Designing an antibody Fv against a BsuPI domain protein

The target is an intracellular proteinase inhibitor BsuPI domain-containing protein from a Caldilineae bacterium: MGSTPIHPRYPLRASGVIQWPYPESLMNLQEIPLNFDAGPLRIERMAVHPYPDLKRLWVRIQLSAFERPPNVLLQCLDADGREVAEMLLVEWRDPYISLTMHLRNGIAGGSYTLRAELARDEELLDSKEYPFILEFREVEEASP

The starting antibody Fv is: VH: DVQLQESGPGLVKPSQSLSLTCTVTGYSNEKSALWNWIRQFPGNELEWMGYITYNGYTNYNPSLKSRISITRDTSKNQFFLQLNPVTTEDTATYYCAREDWLNPGKTYWGQGTLVTVSA VL: DIKMTQSPSLMSASPGEKVTMTCSASSSIDPIYWYQQKPRSSPKPWIYLTSILLSGVPARFSGSGSGTSYSLTISSMEAEDAATYYCQQQDNSSATFGAGTKLEIK

Co-folded model of the target and the binder:
């Protein structure tokens, strides 16, 4: 059931050049250290900030670090589960996402959900939902 | 509250390395924080240099990518800028700044430190 | 990468005058930020989400715009408003600043 950990190895020299210490004759697939993934890619945090016009959403998403970029599907769903906005980010390279989504039929004070899904190589990697009310809220000040 | 202070040599010779420290007080290392370096040239132009995150992810201005390194020491609530090599065109006031990715109104800047690059 | 262009680079206003300065982007962005900087001080966040004043910012300030064109307006200039104002965008978490508009009191 458990996965074999991949242990990245990159010795640094005084010149700052990374040199792999393994001669070719000692290499096999099970013994080659692979340094391609920083860990499971996931959605760490999300925030939704409705604009004062209540027709747009400023969306901020924090992904875990990655080397291979995912596709990111964003959907805003109303209380009945109907899609009122959608956006697809293809092979998105920045784990810190900032964008504006436009609502088709936003109702002030209504209940909505932002759903985010990460996929790579046609595999679903993570899915998170962020429920919110469509109302403008000023950003909280730093607390004393 | 969060306070940031830059420190390091104010004078650096061309072709050498610029190294600065940002010391953070009054705050723990939250996962939504971006720890930035920004510089301001003598003509007042601002340039974002890059940031580092809680888990060591870095993002650099493409114009600096061959010369910049941002690192951190979580045990001392510090993060560091290294720019190598420098020219006189790197003379600027250097700021460190904390940004909260999820709450964009919570941004804190240091006081800035002038670095002069001259022979 | 997105280029931010601010206009004018320098302007003056007498107390009580309406002041408007602009920020243009090379491609569509939404939203933007504004910073105020006084001499020997670091930039201070001033307006976020294009139009929302940070705490402590006087109500005479306003921000507007969308897409590639934005503005900051002071409805009635006061001496304390003399400063340099920067617009900023954050695309892919990179921060890009405009070159600034320096506002002086006559």
């Amino acid at each position: 059931m458990g996965s074999t950990p991949i242990h990245p190895r990159y010795p640094l020299r005084a010149s700052g050049v990374i040199q792999w210490p393994y001669p070719e004759s000692l290499m096999n697939l099970q013994e080659i250290p692979l340094n391609f993934d920083a860990g499971p890619l996931r959605i760490e945090r999300m925030a939704v900030h409705p604009y004062p016009d209540l027709k747009r959403l400023w969306v901020r998403i924090q992904l875990s670090a990655f080397e291979r970029p995912p596709n990111v599907l964003l959907q805003c769903l109303d209380a009945d589960g109907r899609e009122v906005a959608e956006m697809l980010l293809v092979e998105w390279r920045d784990p810190y996402i900032s964008l504006t989504m436009h609502l088709r039929n936003g109702i002030a004070g209504g209940s909505y959900t932002l759903r985010a899904e990460l996929a790579r190589d046609e595999e679903l990697l993570d899915s998170k939902e962020y429920p919110f009310i469509l109302e403008f809220r000023e950003v909280e000040e730093a607390s004393p | 509250d969060v306070q940031l202070q830059e420190s390091g040599p104010g004078l650096v010779k061309p072709s050498q390395s610029l190294s600065l420290t940002c010391t953070v007080t009054g705050y723990s290392n939250e996962k939504s924080a971006l720890w930035n370096w920004i510089r301001q040239f003598p003509g007042n132009e601002l340039e974002w240099m890059g940031y580092i995150t809680y888990n060591g992810y870095t993002n650099y201005n493409p114009s600096l990518k061959s010369r910049i390194s941002i690192t951190r020491d979580t045990s001392k609530n510090q993060f560091f800028l290294q720019l190598n090599p420098v020219t006189t065109e790197d003379t600027a006031t250097y700021y460190c700044a904390r940004e909260d990715w999820l709450n964009p109104g919570k941004t804190y800047w240091g006081q800035g430190t002038l670095v002069t690059v001259s022979a | 990468d997105i280029k931010m262009t601010q206009s004018p680079s320098l302007m003056s206003a007498s107390p009580g005058e309406k002041v408007t300065m602009t920020c243009s982007a090379s491609s569509s962005i939404d939203p933007i930020y504004w910073y105020q900087q006084k001499p020997r001080s670091s930039p201070k966040p001033w307006i976020y989400l294009t139009s929302i004043l940070l705490s402590g910012v006087p109500a005479r300030f306003s921000g507007s715009g969308s897409g590639t064109s934005y503005s900051l307006t002071i409805s009635s200039m006061e001496a304390e408003d003399a400063a340099t104002y920067y617009c900023q965008q954050q695309d892919n978490s990179s921060a890009t600043f405009g070159a600034g508009t320096k506002l002086e009191i006559k």

The site is a face of strands bearing target R45, W58, R60 and Y96, edged by loops that carry target Y51, D94 and V139. All structures and binding outcomes here are model predictions, and none comes from an assay. Residues are numbered sequentially along each chain, not by an antibody scheme. Each candidate is compared with the parent sequence, the best design so far.

1. What does heavy-chain N59->D + N103->E do? N59 grazes target D94, while N103 packs on target V139 and hydrogen-bonds to the E140 backbone. Result: the modelled interaction gets much weaker, with no reliable pose. Both mutations put negative charge near acidic target residues, so repulsion is plausible.

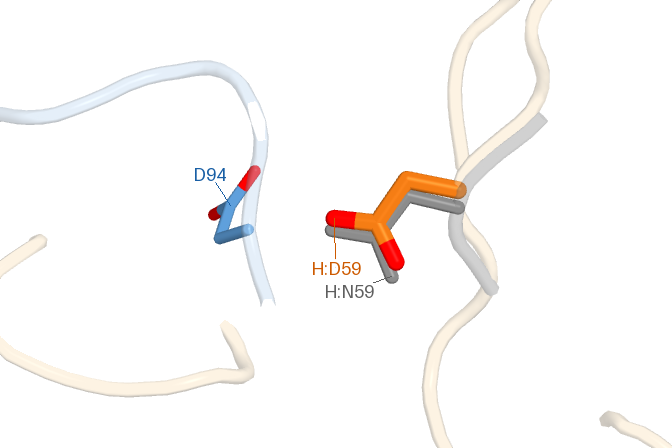
Heavy-chain N59->D is overlaid on the parent pose near target D94, with the old side chain gray, the new one orange and target residues blue. Only one of the repeated predictions is pictured each time, with dashes for its possible hydrogen bonds; the text counts only contacts that most of the models share.

2. How does heavy-chain K106->W + light-chain S93->H fare? K106 brushes target E140, E141 and A142, and the S93 backbone hydrogen-bonds to target D94. Result: the modelled interaction weakens sharply, and the pose is uncertain. Losing a positive charge beside the glutamates may matter, as may the added bulk.

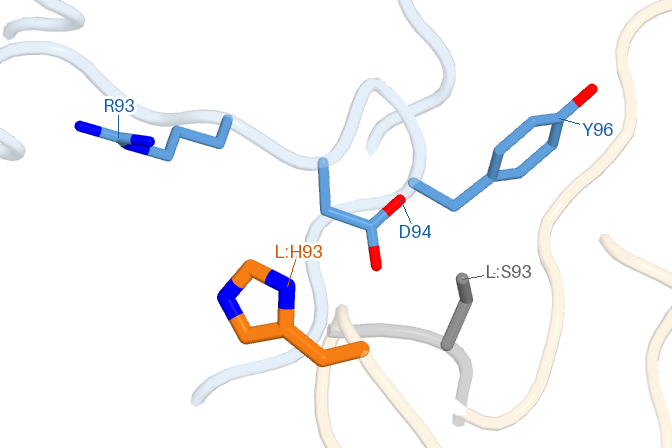
Light-chain S93->H is overlaid on the parent pose near target R93, D94 and Y96.

3. What follows from light-chain P31->D + L54->Q? P31 rests on target Y51 and W58, while L54 has no steady contact. Result: a far weaker modelled interaction, without a dependable pose. Aspartate probably suits these aromatic faces less well than proline's nonpolar ring.

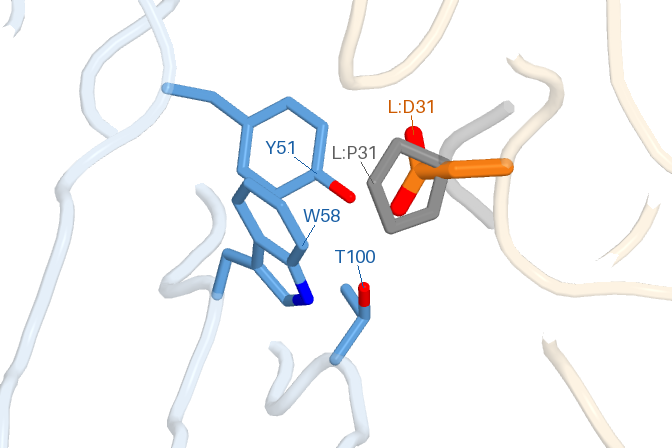
Light-chain P31->D is overlaid on the parent pose near target Y51, W58 and T100.

4. What about heavy-chain K31->R + light-chain S94->Y? K31 packs on target R45 despite their like charges, and its backbone hydrogen-bonds to target Q62. S94 has no regular partner. Result: the modelled interaction gets weaker. R31 keeps only the packing, and Y94 finds no partner. The pose shifts, and heavy-chain L102 and light-chain Y33 lose contacts with target R60, which may explain the decline.

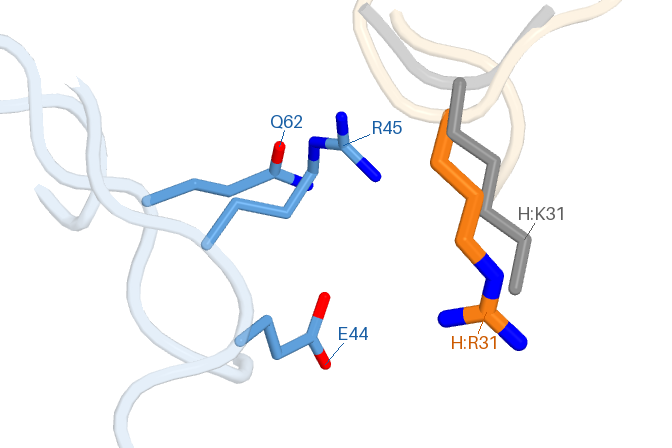
Heavy-chain K31->R appears with target E44, R45 and Q62.

5. What happens with heavy-chain L102->I + light-chain Y48->N? L102 packs on target R45, A47 and R60, and its backbone hydrogen-bonds to H49. Y48, a framework residue, packs on target V139 and hydrogen-bonds to its backbone. Result: the modelled interaction becomes much weaker, and no pose is trustworthy. Asparagine may be too short to replace the tyrosine, though isoleucine's branching could also interfere.

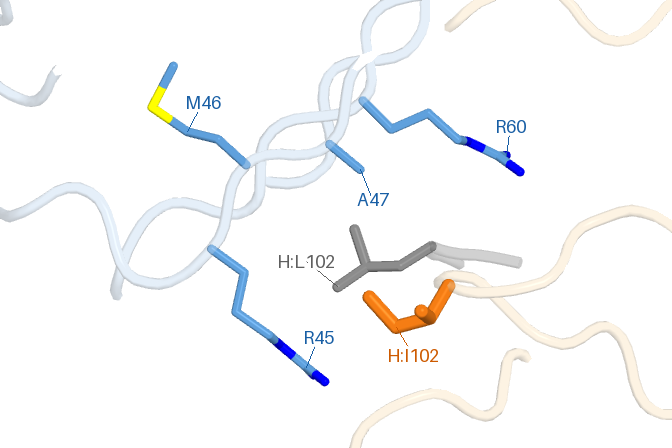
Heavy-chain L102->I appears with target R45, M46, A47 and R60.

6. How does light-chain D30->S + Q90->T compare? D30 forms a salt bridge with target R56, packs on Y51 and hydrogen-bonds through its backbone to T100. Q90 hydrogen-bonds to target R60. Result: the modelled interaction weakens, leaving the pose in doubt. Serine cannot form the salt bridge, and threonine may fall short of the arginine.

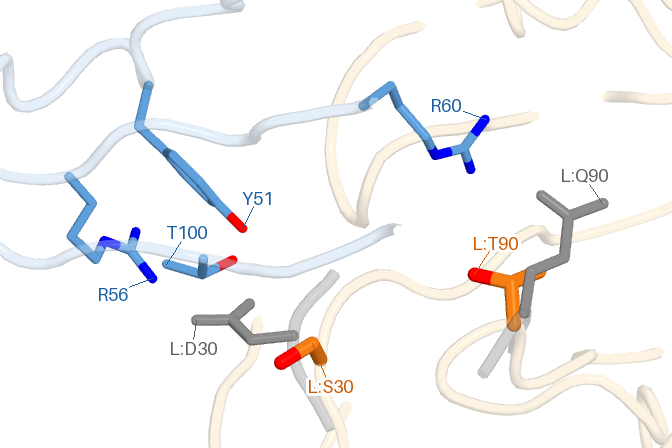
Light-chain D30->S + Q90->T is overlaid on the parent pose near target Y51, R56, R60 and T100.

7. What comes of heavy-chain S32->R + light-chain Y33->S? S32 skims target Q62, while Y33 packs on target W58 and hydrogen-bonds to R60. Result: the modelled interaction stays about the same, so the parent sequence is kept. S33 loses both partners, but in a shifted pose R32 hydrogen-bonds to the target E140 backbone, and heavy-chain Y54 and W101 pack on target R45. Gains and losses may cancel.

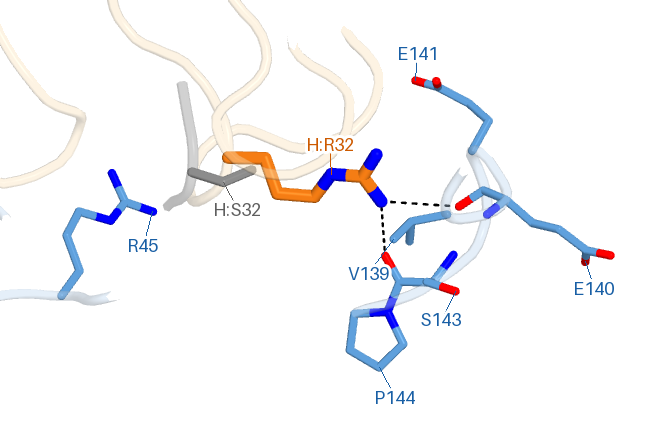
Heavy-chain S32->R appears with target R45, V139, E140 and E141, the parent overlaid on the new pose.

8. What does heavy-chain W101->F + light-chain I52->V bring? W101 packs on target R60, Y96, I97 and S98, and hydrogen-bonds to R60 and the I61 backbone. I52 packs on target P52 and F136. Result: the modelled interaction gets stronger, and this becomes the parent sequence. The pose shifts, with F101 giving up S98 and the I61 hydrogen bond but adding packing on I61 and Q62. V52 keeps both partners. Smaller nonpolar side chains may seat better, though neither mutation can be credited alone.

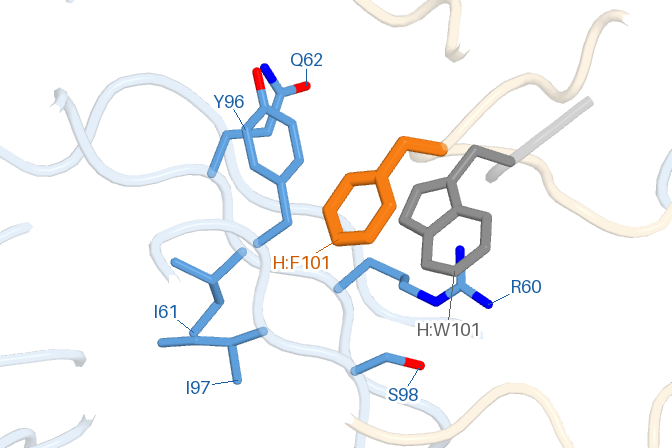
Heavy-chain W101->F appears with target R60, I61, Q62, Y96, I97 and S98.

9. What is the effect of heavy-chain S32->R + G56->R? S32 lightly touches target Q62, and G56 grazes target I32 and L34. Result: a weaker modelled interaction. R32 only brushes target A142, R56 packs on target F36, and the shifted pose takes heavy-chain L102 off target A47. Accommodating these long side chains may disturb the central fit.

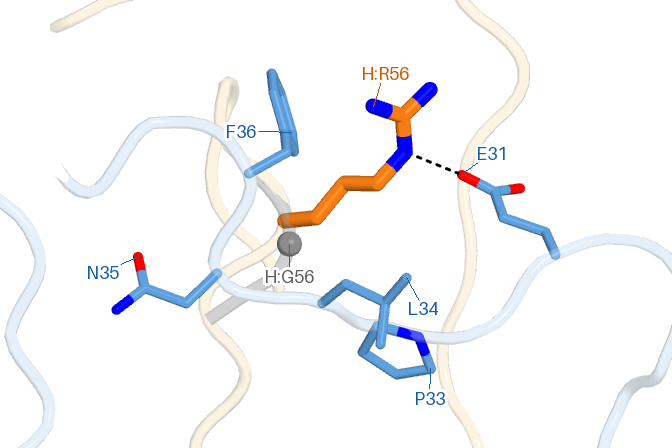
Heavy-chain G56->R appears with target P33, L34, N35 and F36.

10. What about heavy-chain Y57->F + light-chain V52->F? Y57 packs on target P95 and Y96, and V52 on target P52 and F136. Result: the modelled interaction gets far weaker. In a shifted pose, F57 trades Y96 for target S64 and A65, and F52 trades P52 for target E138. Light-chain Y48 also loses its hydrogen bond to target V139. The missing hydroxyl at 57 or the extra bulk at 52 could be responsible.

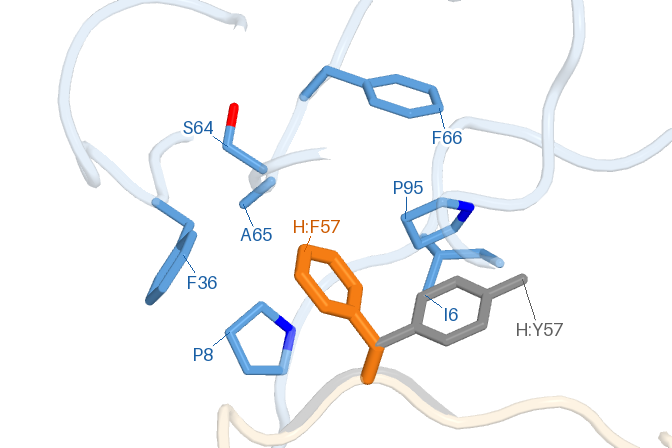
Heavy-chain Y57->F appears with target S64, A65 and P95, the parent overlaid on the new pose.

11. How does heavy-chain L34->F + light-chain S93->L fare? L34 packs on target Y96, and S93 now only grazes target D94. Result: the modelled interaction gets much stronger, and both mutations enter the parent sequence. F34 stays on Y96, and L93 packs on target S98. As the pose shifts, heavy-chain K31, Y54 and N55 gain hydrogen bonds to target R45, Q62 and Y96 respectively. Together, the larger nonpolar side chains probably fill the space along this strand better.

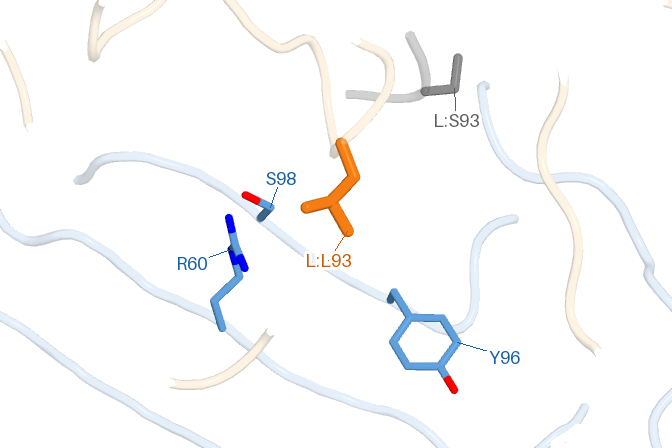
Light-chain S93->L appears with target R60, Y96 and S98, the parent overlaid on the new pose.

12. What happens with heavy-chain Y57->R + light-chain Y33->W? Y57 now hydrogen-bonds to target D94 and packs on D94, P95 and Y96. Y33 just brushes target W58 and R60. Result: the modelled interaction weakens greatly. The pose shifts, and R57 forms a salt bridge with target E44 but sits near the like-charged R42. W33 merely grazes W58, and heavy-chain N55 and F101 lose contacts with Y96. The salt bridge apparently cannot repay the lost hold around that tyrosine.

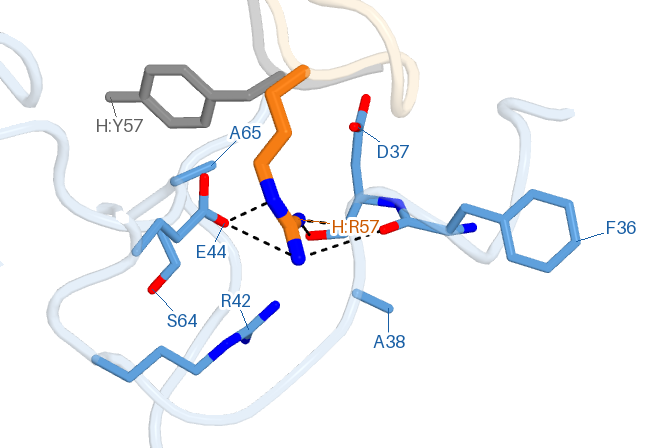
Heavy-chain Y57->R appears with target R42, E44 and S64, the parent overlaid on the new pose.

13. What follows from heavy-chain L102->N + light-chain L54->Q? L102 packs on target R45 and A47, with a backbone hydrogen bond to H49. L54 skims target E141. Result: the modelled interaction strengthens, giving a new parent sequence. N102 makes only glancing contacts and Q54 no steady ones, so their own contacts do not explain the gain. Heavy-chain D100 gains a backbone hydrogen bond to target R60 and F101 packs on R45, perhaps outweighing losses at target Y96 and V139.

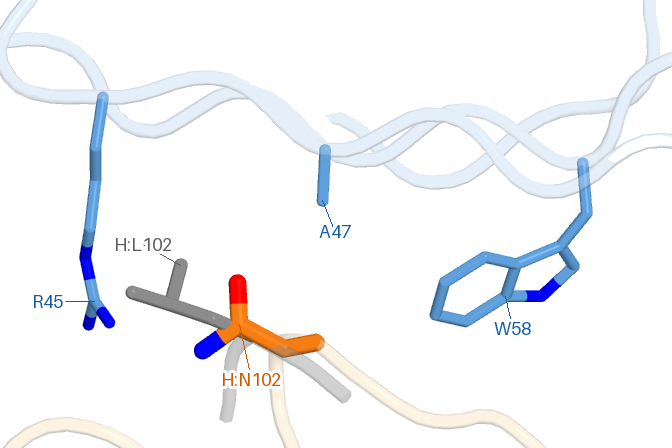
Heavy-chain L102->N appears with target R45, A47 and W58.

14. How does heavy-chain Y57->I + F101->W compare? Y57 holds target D94, P95 and Y96. F101 packs on target R45, R60, I61, Q62 and Y96, with a backbone hydrogen bond to R60. Result: a much weaker modelled interaction. W101 keeps those contacts and adds target M46, but I57 touches only target S64 and P95. The shifted pose also costs heavy-chain T53 its packing on Y96. Losing Y57 is a likely cause, though the larger ring at 101 may contribute.

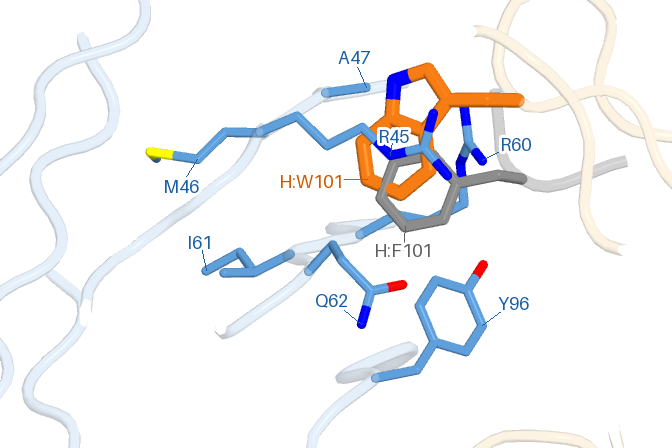
Heavy-chain F101->W appears with target R45, M46, R60, Q62 and Y96.

15. What does heavy-chain K31->S + light-chain V52->T do? The K31 backbone hydrogen-bonds to target R45, and V52 packs on target P52 and F136. Result: the modelled interaction gets far weaker. S31 keeps its bond, but T52 loses P52, and heavy-chain D100 loses its bond to target R60. A hydroxyl may suit the nonpolar patch poorly, although these contacts hardly explain so large a drop.

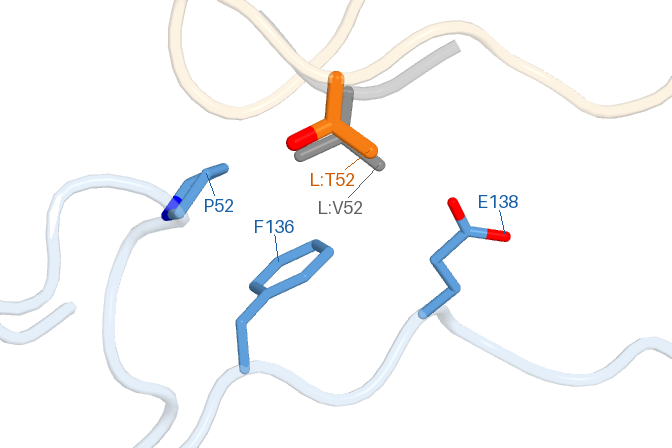
Light-chain V52->T appears with target P52, F136 and E138.

The best design is candidate 13, predicted to bind much more strongly than the start. It carries heavy-chain L34->F + W101->F + L102->N and light-chain I52->V + L54->Q + S93->L: VH: DVQLQESGPGLVKPSQSLSLTCTVTGYSNEKSAFWNWIRQFPGNELEWMGYITYNGYTNYNPSLKSRISITRDTSKNQFFLQLNPVTTEDTATYYCAREDFNNPGKTYWGQGTLVTVSA VL: DIKMTQSPSLMSASPGEKVTMTCSASSSIDPIYWYQQKPRSSPKPWIYLTSVLQSGVPARFSGSGSGTSYSLTISSMEAEDAATYYCQQQDNLSATFGAGTKLEIK

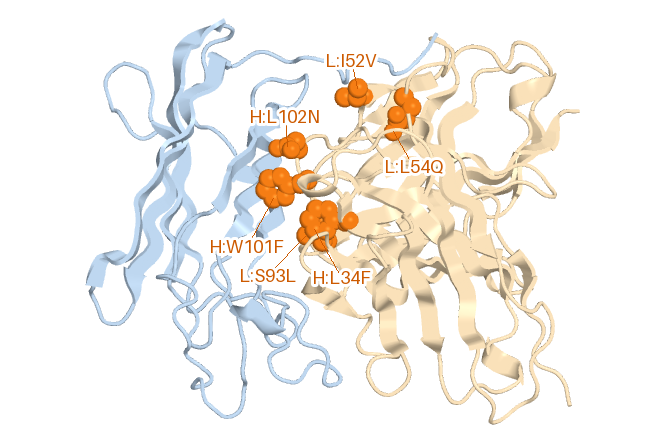
The final complex has the target in pale blue, the binder in pale orange and the mutated side chains as orange spheres.

What does this target want from a binder? Mutations came in pairs, so each position's role is an inference. The predictions favor aromatic rings around target Y96: phenylalanine at heavy-chain 34 and 101, the latter also covering target R45 and R60, and tyrosine at heavy-chain 57, which also hydrogen-bonds to target D94. They favor leucine at light-chain 93 against target S98, and a small nonpolar residue at light-chain 52 against target P52 and F136.

The modelled interface also rests on light-chain residues kept from the start: D30 pairing with target R56, P31 on target Y51, Y48 on target V139, and N92 hydrogen-bonding along target D94 to S98. The predictions argue against replacing heavy-chain Y57, making light-chain 52 bulky or polar, and placing acidic side chains near the target's acidic loops or on its Y51 and W58 rings.